The target is a DUF1659 domain-containing protein from Clostridium.

Target sequence: MAIDKQKTSSQLTIEVESGANEVGKTVYKKLRFSGLSADCSVDDLYELAEAIKGLLANDTKDFLLTDVFKLIKVN

Starting minibinder sequence: SKKEKMKKKIEKMKKRVENKLGDPEKAEALAAAMKKVFLGGDDDDSDDALDDFINSMGELMKEVEENAKN

In silico complex, binder last:
Amino acid sequence: MAIDKQKTSSQLTIEVESGANEVGKTVYKKLRFSGLSADCSVDDLYELAEAIKGLLANDTKDFLLTDVFKLIKVN
Amino acid sequence: SKKEKMKKKIEKMKKRVENKLGDPEKAEALAAAMKKVFLGGDDDDSDDALDDFINSMGELMKEVEENAKN
């Protein structure tokens, strides 16, 4: 029995500064853009994240990519 | 066609950003990036992803507008 994985979607997350907590440590919120095509290149996704960042008043920390895979049984 | 409808949605978002921020270069950069991400595939789910993205951007732009008020 062979099990494979098939990439089905990607999620882009941008971490945005959202103030500080009681101890003065920077707090971040996550902007999530889900359901993106499994075929998107990392370069194109980075360009999208940079364009979104350019619209924000607050600084960003990281751009995160989350991939979703379906497990399939190969007959 | 579906791709023509998606192109119109991207152009509408570009104009919306341009009107809200007054920055045509940033609006163009967003539109160009959206075309690469959403128009690059033949996936039927791309239109749903574009609609979700536009809704998320709409919520983000509301926050920017609220923060600009004093």

All structures and binding outcomes here come from computation, not measurement.

## Variant 1: helices 2 and 3

Q: What do A32V, K36R, F38H and V64T do to the starting design, our first incumbent?

A: The modelled interaction gets weaker. Phe38 rests against target Leu36, whereas the more polar His38 only grazes Gly35. Arg36 keeps the salt bridge to target Glu47 but loses lysine's packing there. Val32 makes no lasting contact, Thr64 stays marginal, and the pose shifts. Lost packing is a plausible cause, though no single mutation can be blamed.

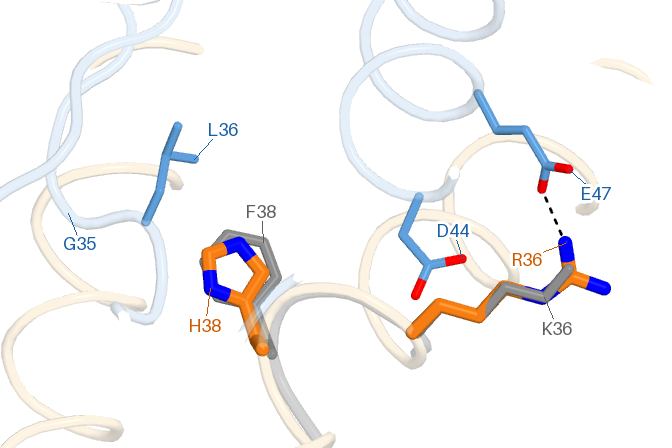
K36R and F38H beside target Gly35, Leu36, Asp44 and Glu47, with old side chains gray, new ones orange and target residues blue. Here and below, any dashes link polar atoms that lie close in one sampled model; some don't hold up in repeat predictions, and the text doesn't count them.

## Variant 2: along helix 2

Q: How does the binder fare with K26Q, A29T, L30Q and K36R?

A: It underperforms badly in silico. Gln26 preserves the hydrogen bond to target Gly54's backbone, Thr29 stays peripheral, and Arg36 again loses packing against target Glu47. Gln30 touches target Leu55 as well as Ala51, Leu30's partner, but a polar amide may suit that nonpolar surface poorly. The starting design stays.

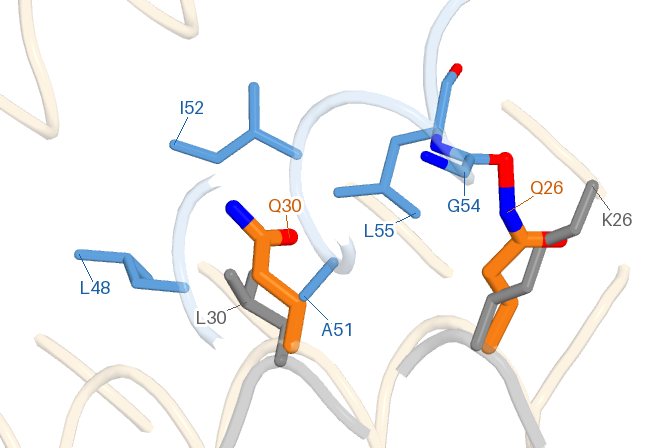
L30Q and K26Q near target Ala51, Gly54 and Leu55.

## Variant 3: two aspartates, a glutamine and a tyrosine

Q: What follows from L30D, A33D, A49Q and F53Y?

A: The variant is far less likely to bind, by the model, and cannot be placed reliably on the target. In the incumbent, Leu30 meets target Ala51, and Ala33 sits against target Glu47 and Leu48. Aspartates here would put charge on nonpolar surface and beside another acid, a likely cost, although the other mutations may contribute.

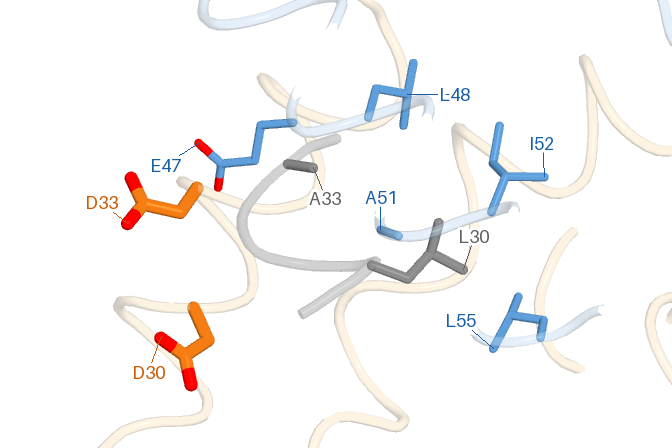
L30D and A33D near target Glu47, Leu48 and Ala51, with the variant laid onto the incumbent's pose.

## Variant 4: position 56

Q: What does S56D do alone in helix 3?

A: It weakens the modelled interaction. Asp56 lies against target Phe33, as serine does, and adds a hydrogen bond to target Ser34's backbone, while binder Leu60 loses target Leu31. The new bond may not repay the cost of pulling a carboxylate partly out of water.

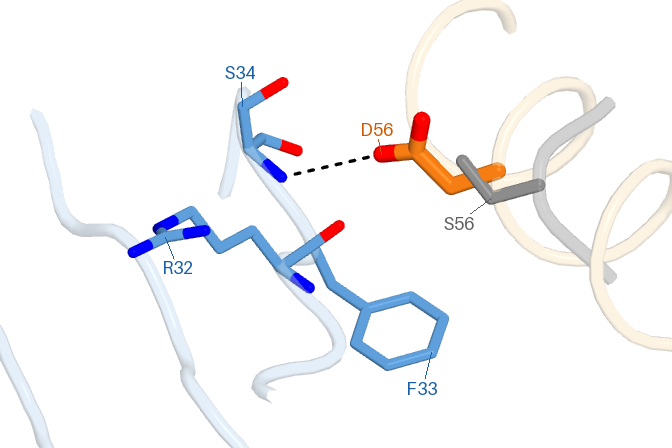
S56D beside target Arg32, Phe33 and Ser34.

## Variant 5: across the three helices

Q: How do E18A, E25K, A49Q and N55K compare with the incumbent?

A: Together they underperform in silico, so the starting design remains. Binder positions 18, 25 and 55 make no stable target contact before or after, and Gln49 settles against target Gly35, which alanine only brushes. These contacts do not explain the decline.

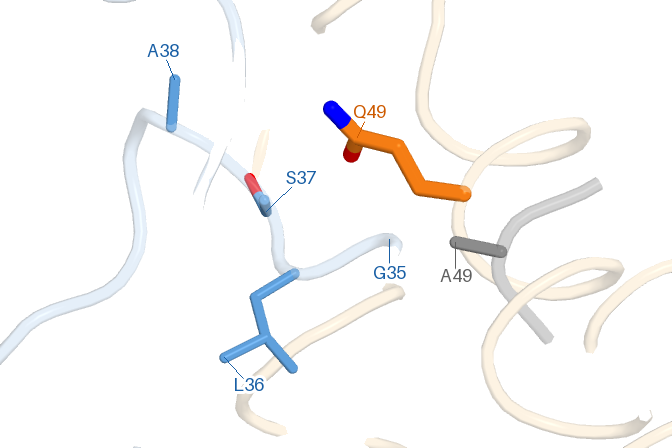
A49Q near target Gly35, Leu36 and Ser37.

## Variant 6: the loop and helix 3

Q: What happens with G41S, D42K and D44P in the loop before helix 3, plus D52A within that helix?

A: The modelled interaction gets stronger, and this variant becomes the incumbent with all four mutations. None of the old residues holds a steady target contact. Now Ser41 hydrogen-bonds to target Asp39 through both backbone and side chain, and Ala52 rests against target Ser34. Lys42 and Pro44 make no lasting contact, but shedding negative charge near an acidic part of the target could help, as could a stiffer loop. The credit belongs to the set.

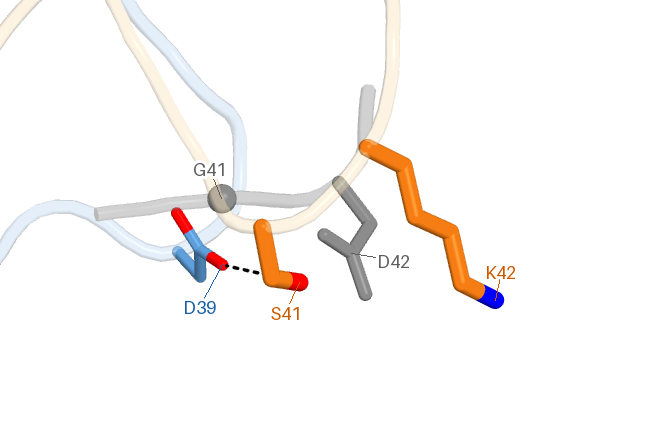
G41S and D42K beside target Asp39.

## Variant 7: a lysine and three branched side chains

Q: Where do L30K, F38V, A49I and L60I take the new incumbent?

A: The variant does far worse in silico, with no trustworthy binding pose. In the incumbent, Leu30 covers target Ala51 and Leu55, Phe38 covers Gly35 and Leu36, and Leu60 meets Phe33 and Ile52. Charging the first, shrinking the second and reshaping the third may disrupt too much nonpolar packing at once.

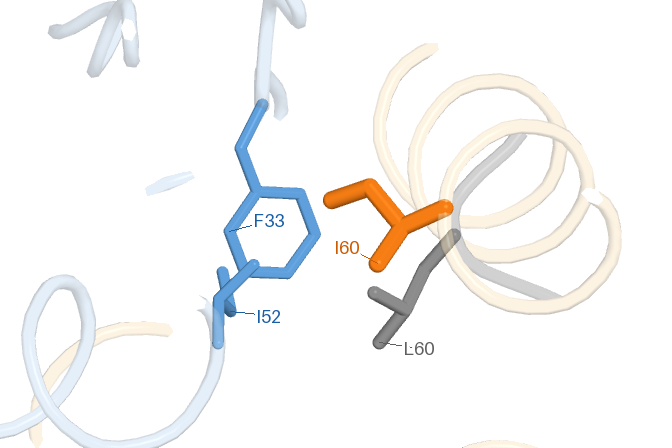
L60I near target Phe33 and Ile52.

## Variant 8: helices 1 and 3

Q: What is the effect of V17Q, L21F, A49G and F53Y?

A: The binder is less likely to bind, by the model. Val17 and Leu21 both lean on target Leu55; Phe21 still does, but Gln17 does not. Gly49 and Tyr53 give up faint contacts around target Gly35, and binder Glu63 loses its salt bridge to target Lys29. These losses may outweigh new packing along helix 3, which glycine could also destabilize.

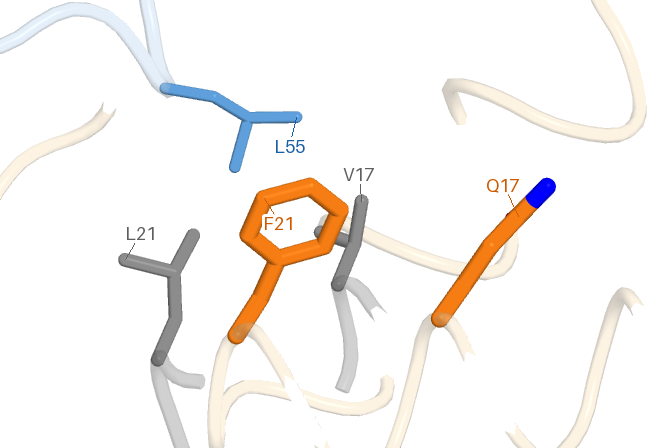
L21F and V17Q beside target Leu55.

## Variant 9: position 49

Q: How does A49F alone change things in helix 3?

A: It outperforms the incumbent in silico and is carried forward. Alanine hardly reaches target Gly35, while phenylalanine spreads across Gly35, Leu36 and Ser37. A broad ring probably suits this loop because glycine leaves its backbone exposed. Elsewhere, binder Phe53 gains target Leu36 and binder Asn67 hydrogen-bonds to target Leu55's backbone, although binder Leu30 leaves target Ala51.

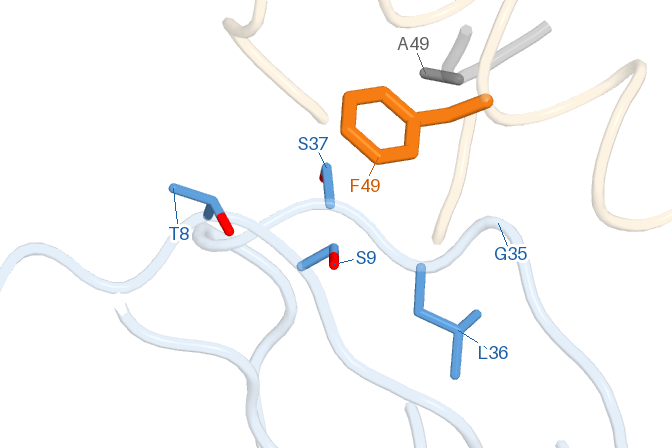
A49F near target Gly35, Leu36 and Ser37, with the old binder laid onto the new pose.

## Variant 10: three nonpolar sites and a charge reversal

Q: What comes of L21A, V37I, F49Y and E63R?

A: The modelled interaction gets much weaker. Ala21 is nearly out of reach of target Leu55, and Tyr49 loses target Leu36. Arg63 replaces Glu63's salt bridge to target Lys29 with a like charge. Ile37 keeps valine's contacts with target Asp44, Leu45 and Leu48 and adds Cys40, but its own effect is hidden among the others.

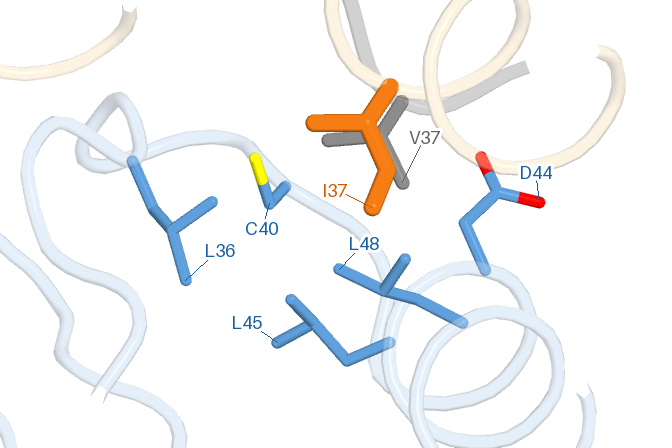
V37I among target Cys40, Asp44, Leu45 and Leu48.

## Variant 11: two prolines, an alanine and a glutamine

Q: How does the model judge L21A, A33P, F49P and N67Q?

A: It finds the variant far less likely to bind. Ala21 again retreats from target Leu55, and Pro49 keeps only target Gly35. Pro33 preserves alanine's contacts, but proline lacks the amide hydrogen a helix needs, so both prolines may distort the binder. Gln67 trades the bond to target Leu55 for backbone bonds to Ala57 and Asn58.

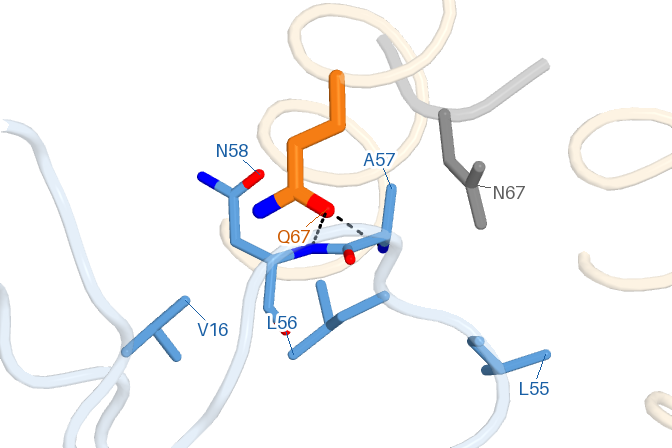
N67Q near target Leu55, Leu56, Ala57 and Asn58.

## Variant 12: position 59

Q: What does E59L in helix 3 do?

A: This mutation underperforms in silico. Glu59 only skims target Leu31, whereas leucine lies along the target strand at Leu31, Arg32 and Phe33. However, binder Val17 and Leu60 both lose target Leu55, and Phe49 loses target Ser37. The local gain seems to come at the expense of packing elsewhere.

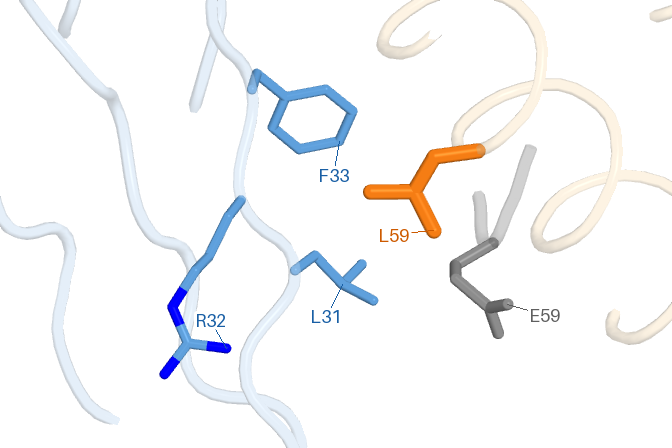
E59L beside target Leu31, Arg32 and Phe33.

## Variant 13: position 41

Q: What happens when the loop receives S41N?

A: The modelled interaction weakens sharply. Ser41 hydrogen-bonds to target Ser37 and Asp39, but Asn41 keeps only Asp39. The pose shifts, and despite new contacts from binder Val37, Lys42 loses its backbone bond to target Asp39 and Phe49 leaves target Gly35. Serine's short hydroxyl side chain probably fits here in a way the longer amide cannot.

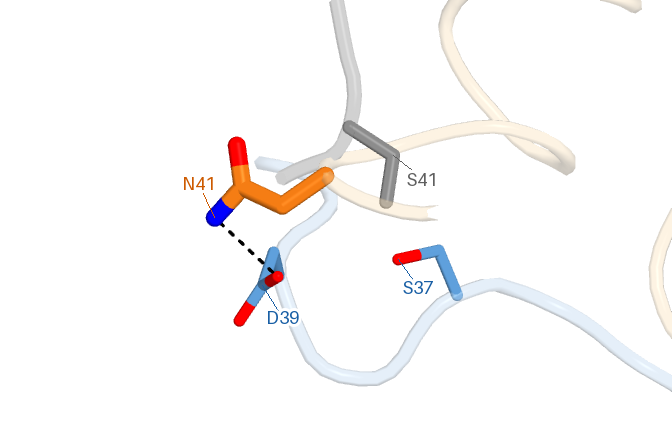
S41N beside target Ser37 and Asp39.

## Variant 14: position 67

Q: How does N67S, near the end of helix 3, fare?

A: By the model, binding becomes much less likely. Asn67 hydrogen-bonds to target Leu55's backbone and lies against Ala57, while serine merely grazes Ala57. Further back along the helix, Ser56 loses its bond to target Ser34 and Leu60 loses target Phe33. Serine appears too short to anchor this end.

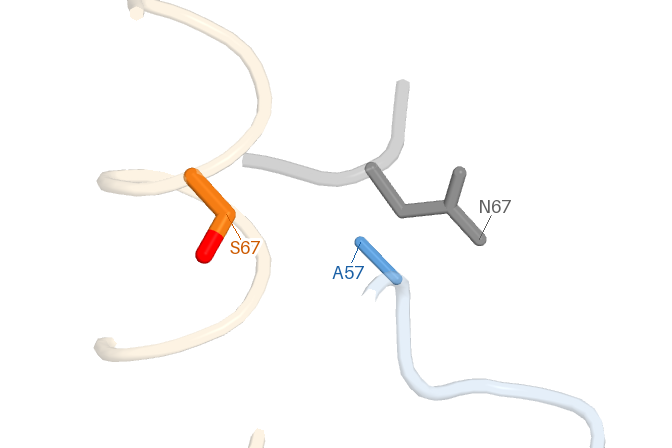
N67S near target Ala57, with the old binder laid onto the new pose.

## Variant 15: position 38

Q: What does F38W do in helix 2?

A: The modelled interaction gets weaker. Phenylalanine sits against target Leu36, but tryptophan finds no stable contact. Binder Ser41 also loses its bonds to target Ser37 and Asp39, and Phe49 loses target Gly35. The larger ring may fit poorly and disturb its neighbors.

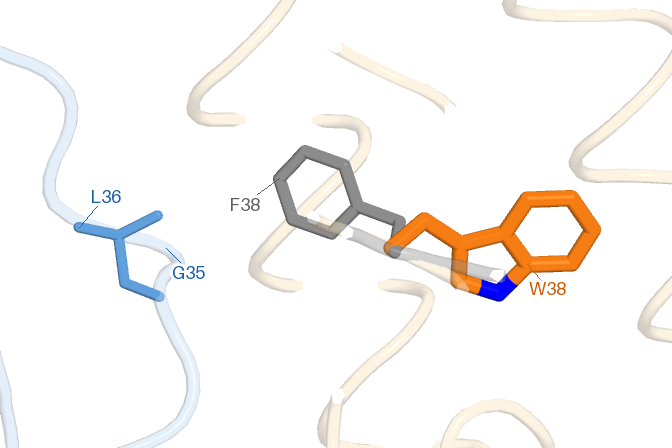
F38W near target Gly35 and Leu36.

## Variant 16: from the loop through helix 3

Q: What is the result of D43T, L50V, E59P and N67Y?

A: The variant underperforms in silico. Tyr67 lies across target Leu55, Leu56 and Ala57 but lacks asparagine's hydrogen bond. Thr43 gains a backbone bond to target Asp39, Val50 loses a faint touch on target Gly35, and Pro59 stays marginal. The missing bond at position 67 and a proline inside helix 3 are both plausible causes.

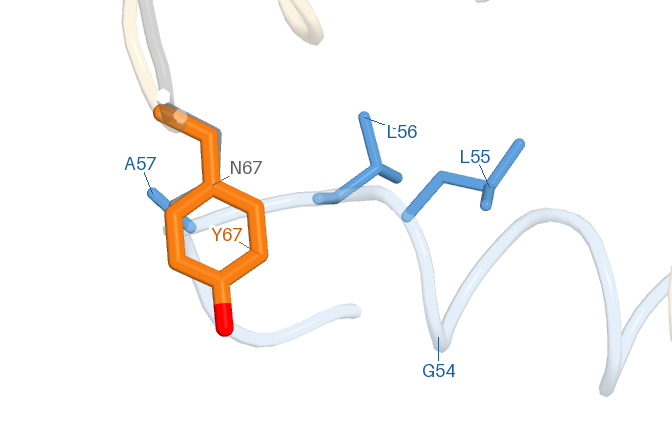
N67Y beside target Leu55, Leu56 and Ala57.

## Variant 17: one or two changes per helix

Q: How do K5R, F38Y, S56D and V64I perform together?

A: They leave the binder less likely to bind, by the model. Arg5 stays off the interface, Ile64 keeps target Leu55, and Tyr38 touches target Gly35 as well as Leu36. Asp56 adds a backbone bond to target Gly35 but, as in variant 4, places charge against Phe33. Binder Ser41 and Lys42 lose bonds to target Ser37 and Asp39 respectively, which may also count.

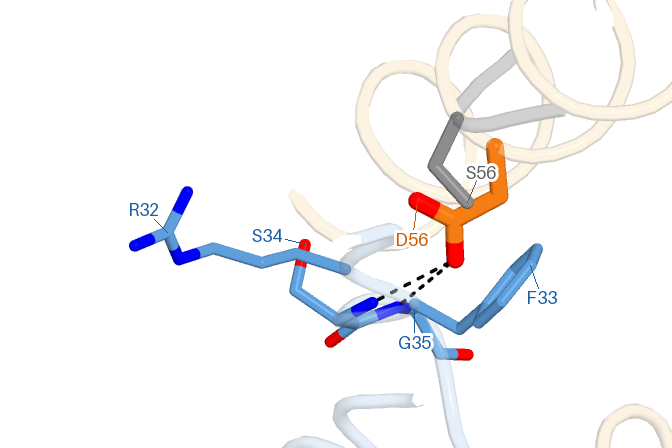
S56D beside target Phe33, Ser34 and Gly35.

## What this target wants

The best design is variant 9, carrying G41S, D42K, D44P, A49F and D52A. It far outperforms the start in silico, and its interface is predicted with confidence.

Final sequence: SKKEKMKKKIEKMKKRVENKLGDPEKAEALAAAMKKVFLGSKDPDSDDFLDAFINSMGELMKEVEENAKN

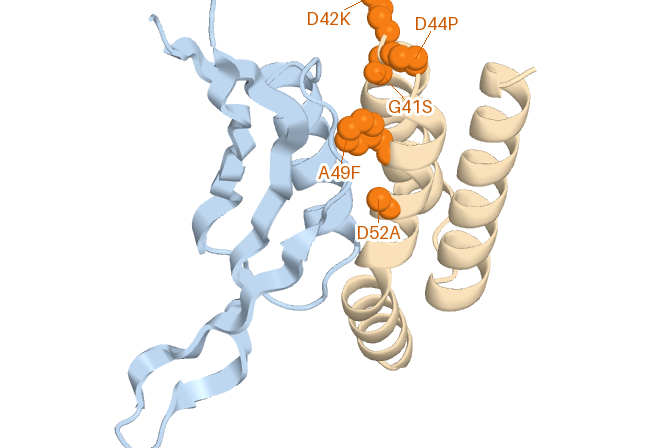
The final complex, with the target pale blue, the binder pale orange and side chains that differ from the start as orange spheres.

The predictions favor a nonpolar center. Binder Ala33 and Val37 sit against the target helix around Leu48, while Phe53, Met57 and Leu60 gather on target Phe33. Binder Val17, Leu21, Leu60 and Val64 surround target Leu55. At the target loop around Leu36, phenylalanine is favored at binder positions 38 and 49.

Around that center, they favor polar side chains of the right length: Ser41 for target Ser37 and Asp39, uncharged Ser56 for target Ser34's backbone, and Asn67 for target Leu55's backbone. Binder Lys26 bonds to target Gly54's backbone, and salt bridges join binder Lys36 to target Glu47 and binder Glu63 to target Lys29.

Single mutations argue against Trp38, Asn41, Asp56, Leu59 and Ser67 in the binder. With less certainty, since they come in combinations, the predictions also disfavor polar or charged residues at position 30, an acid at 33, charge reversal at 63 and prolines within the helices. An added contact need not improve predicted binding, especially when others are lost with it.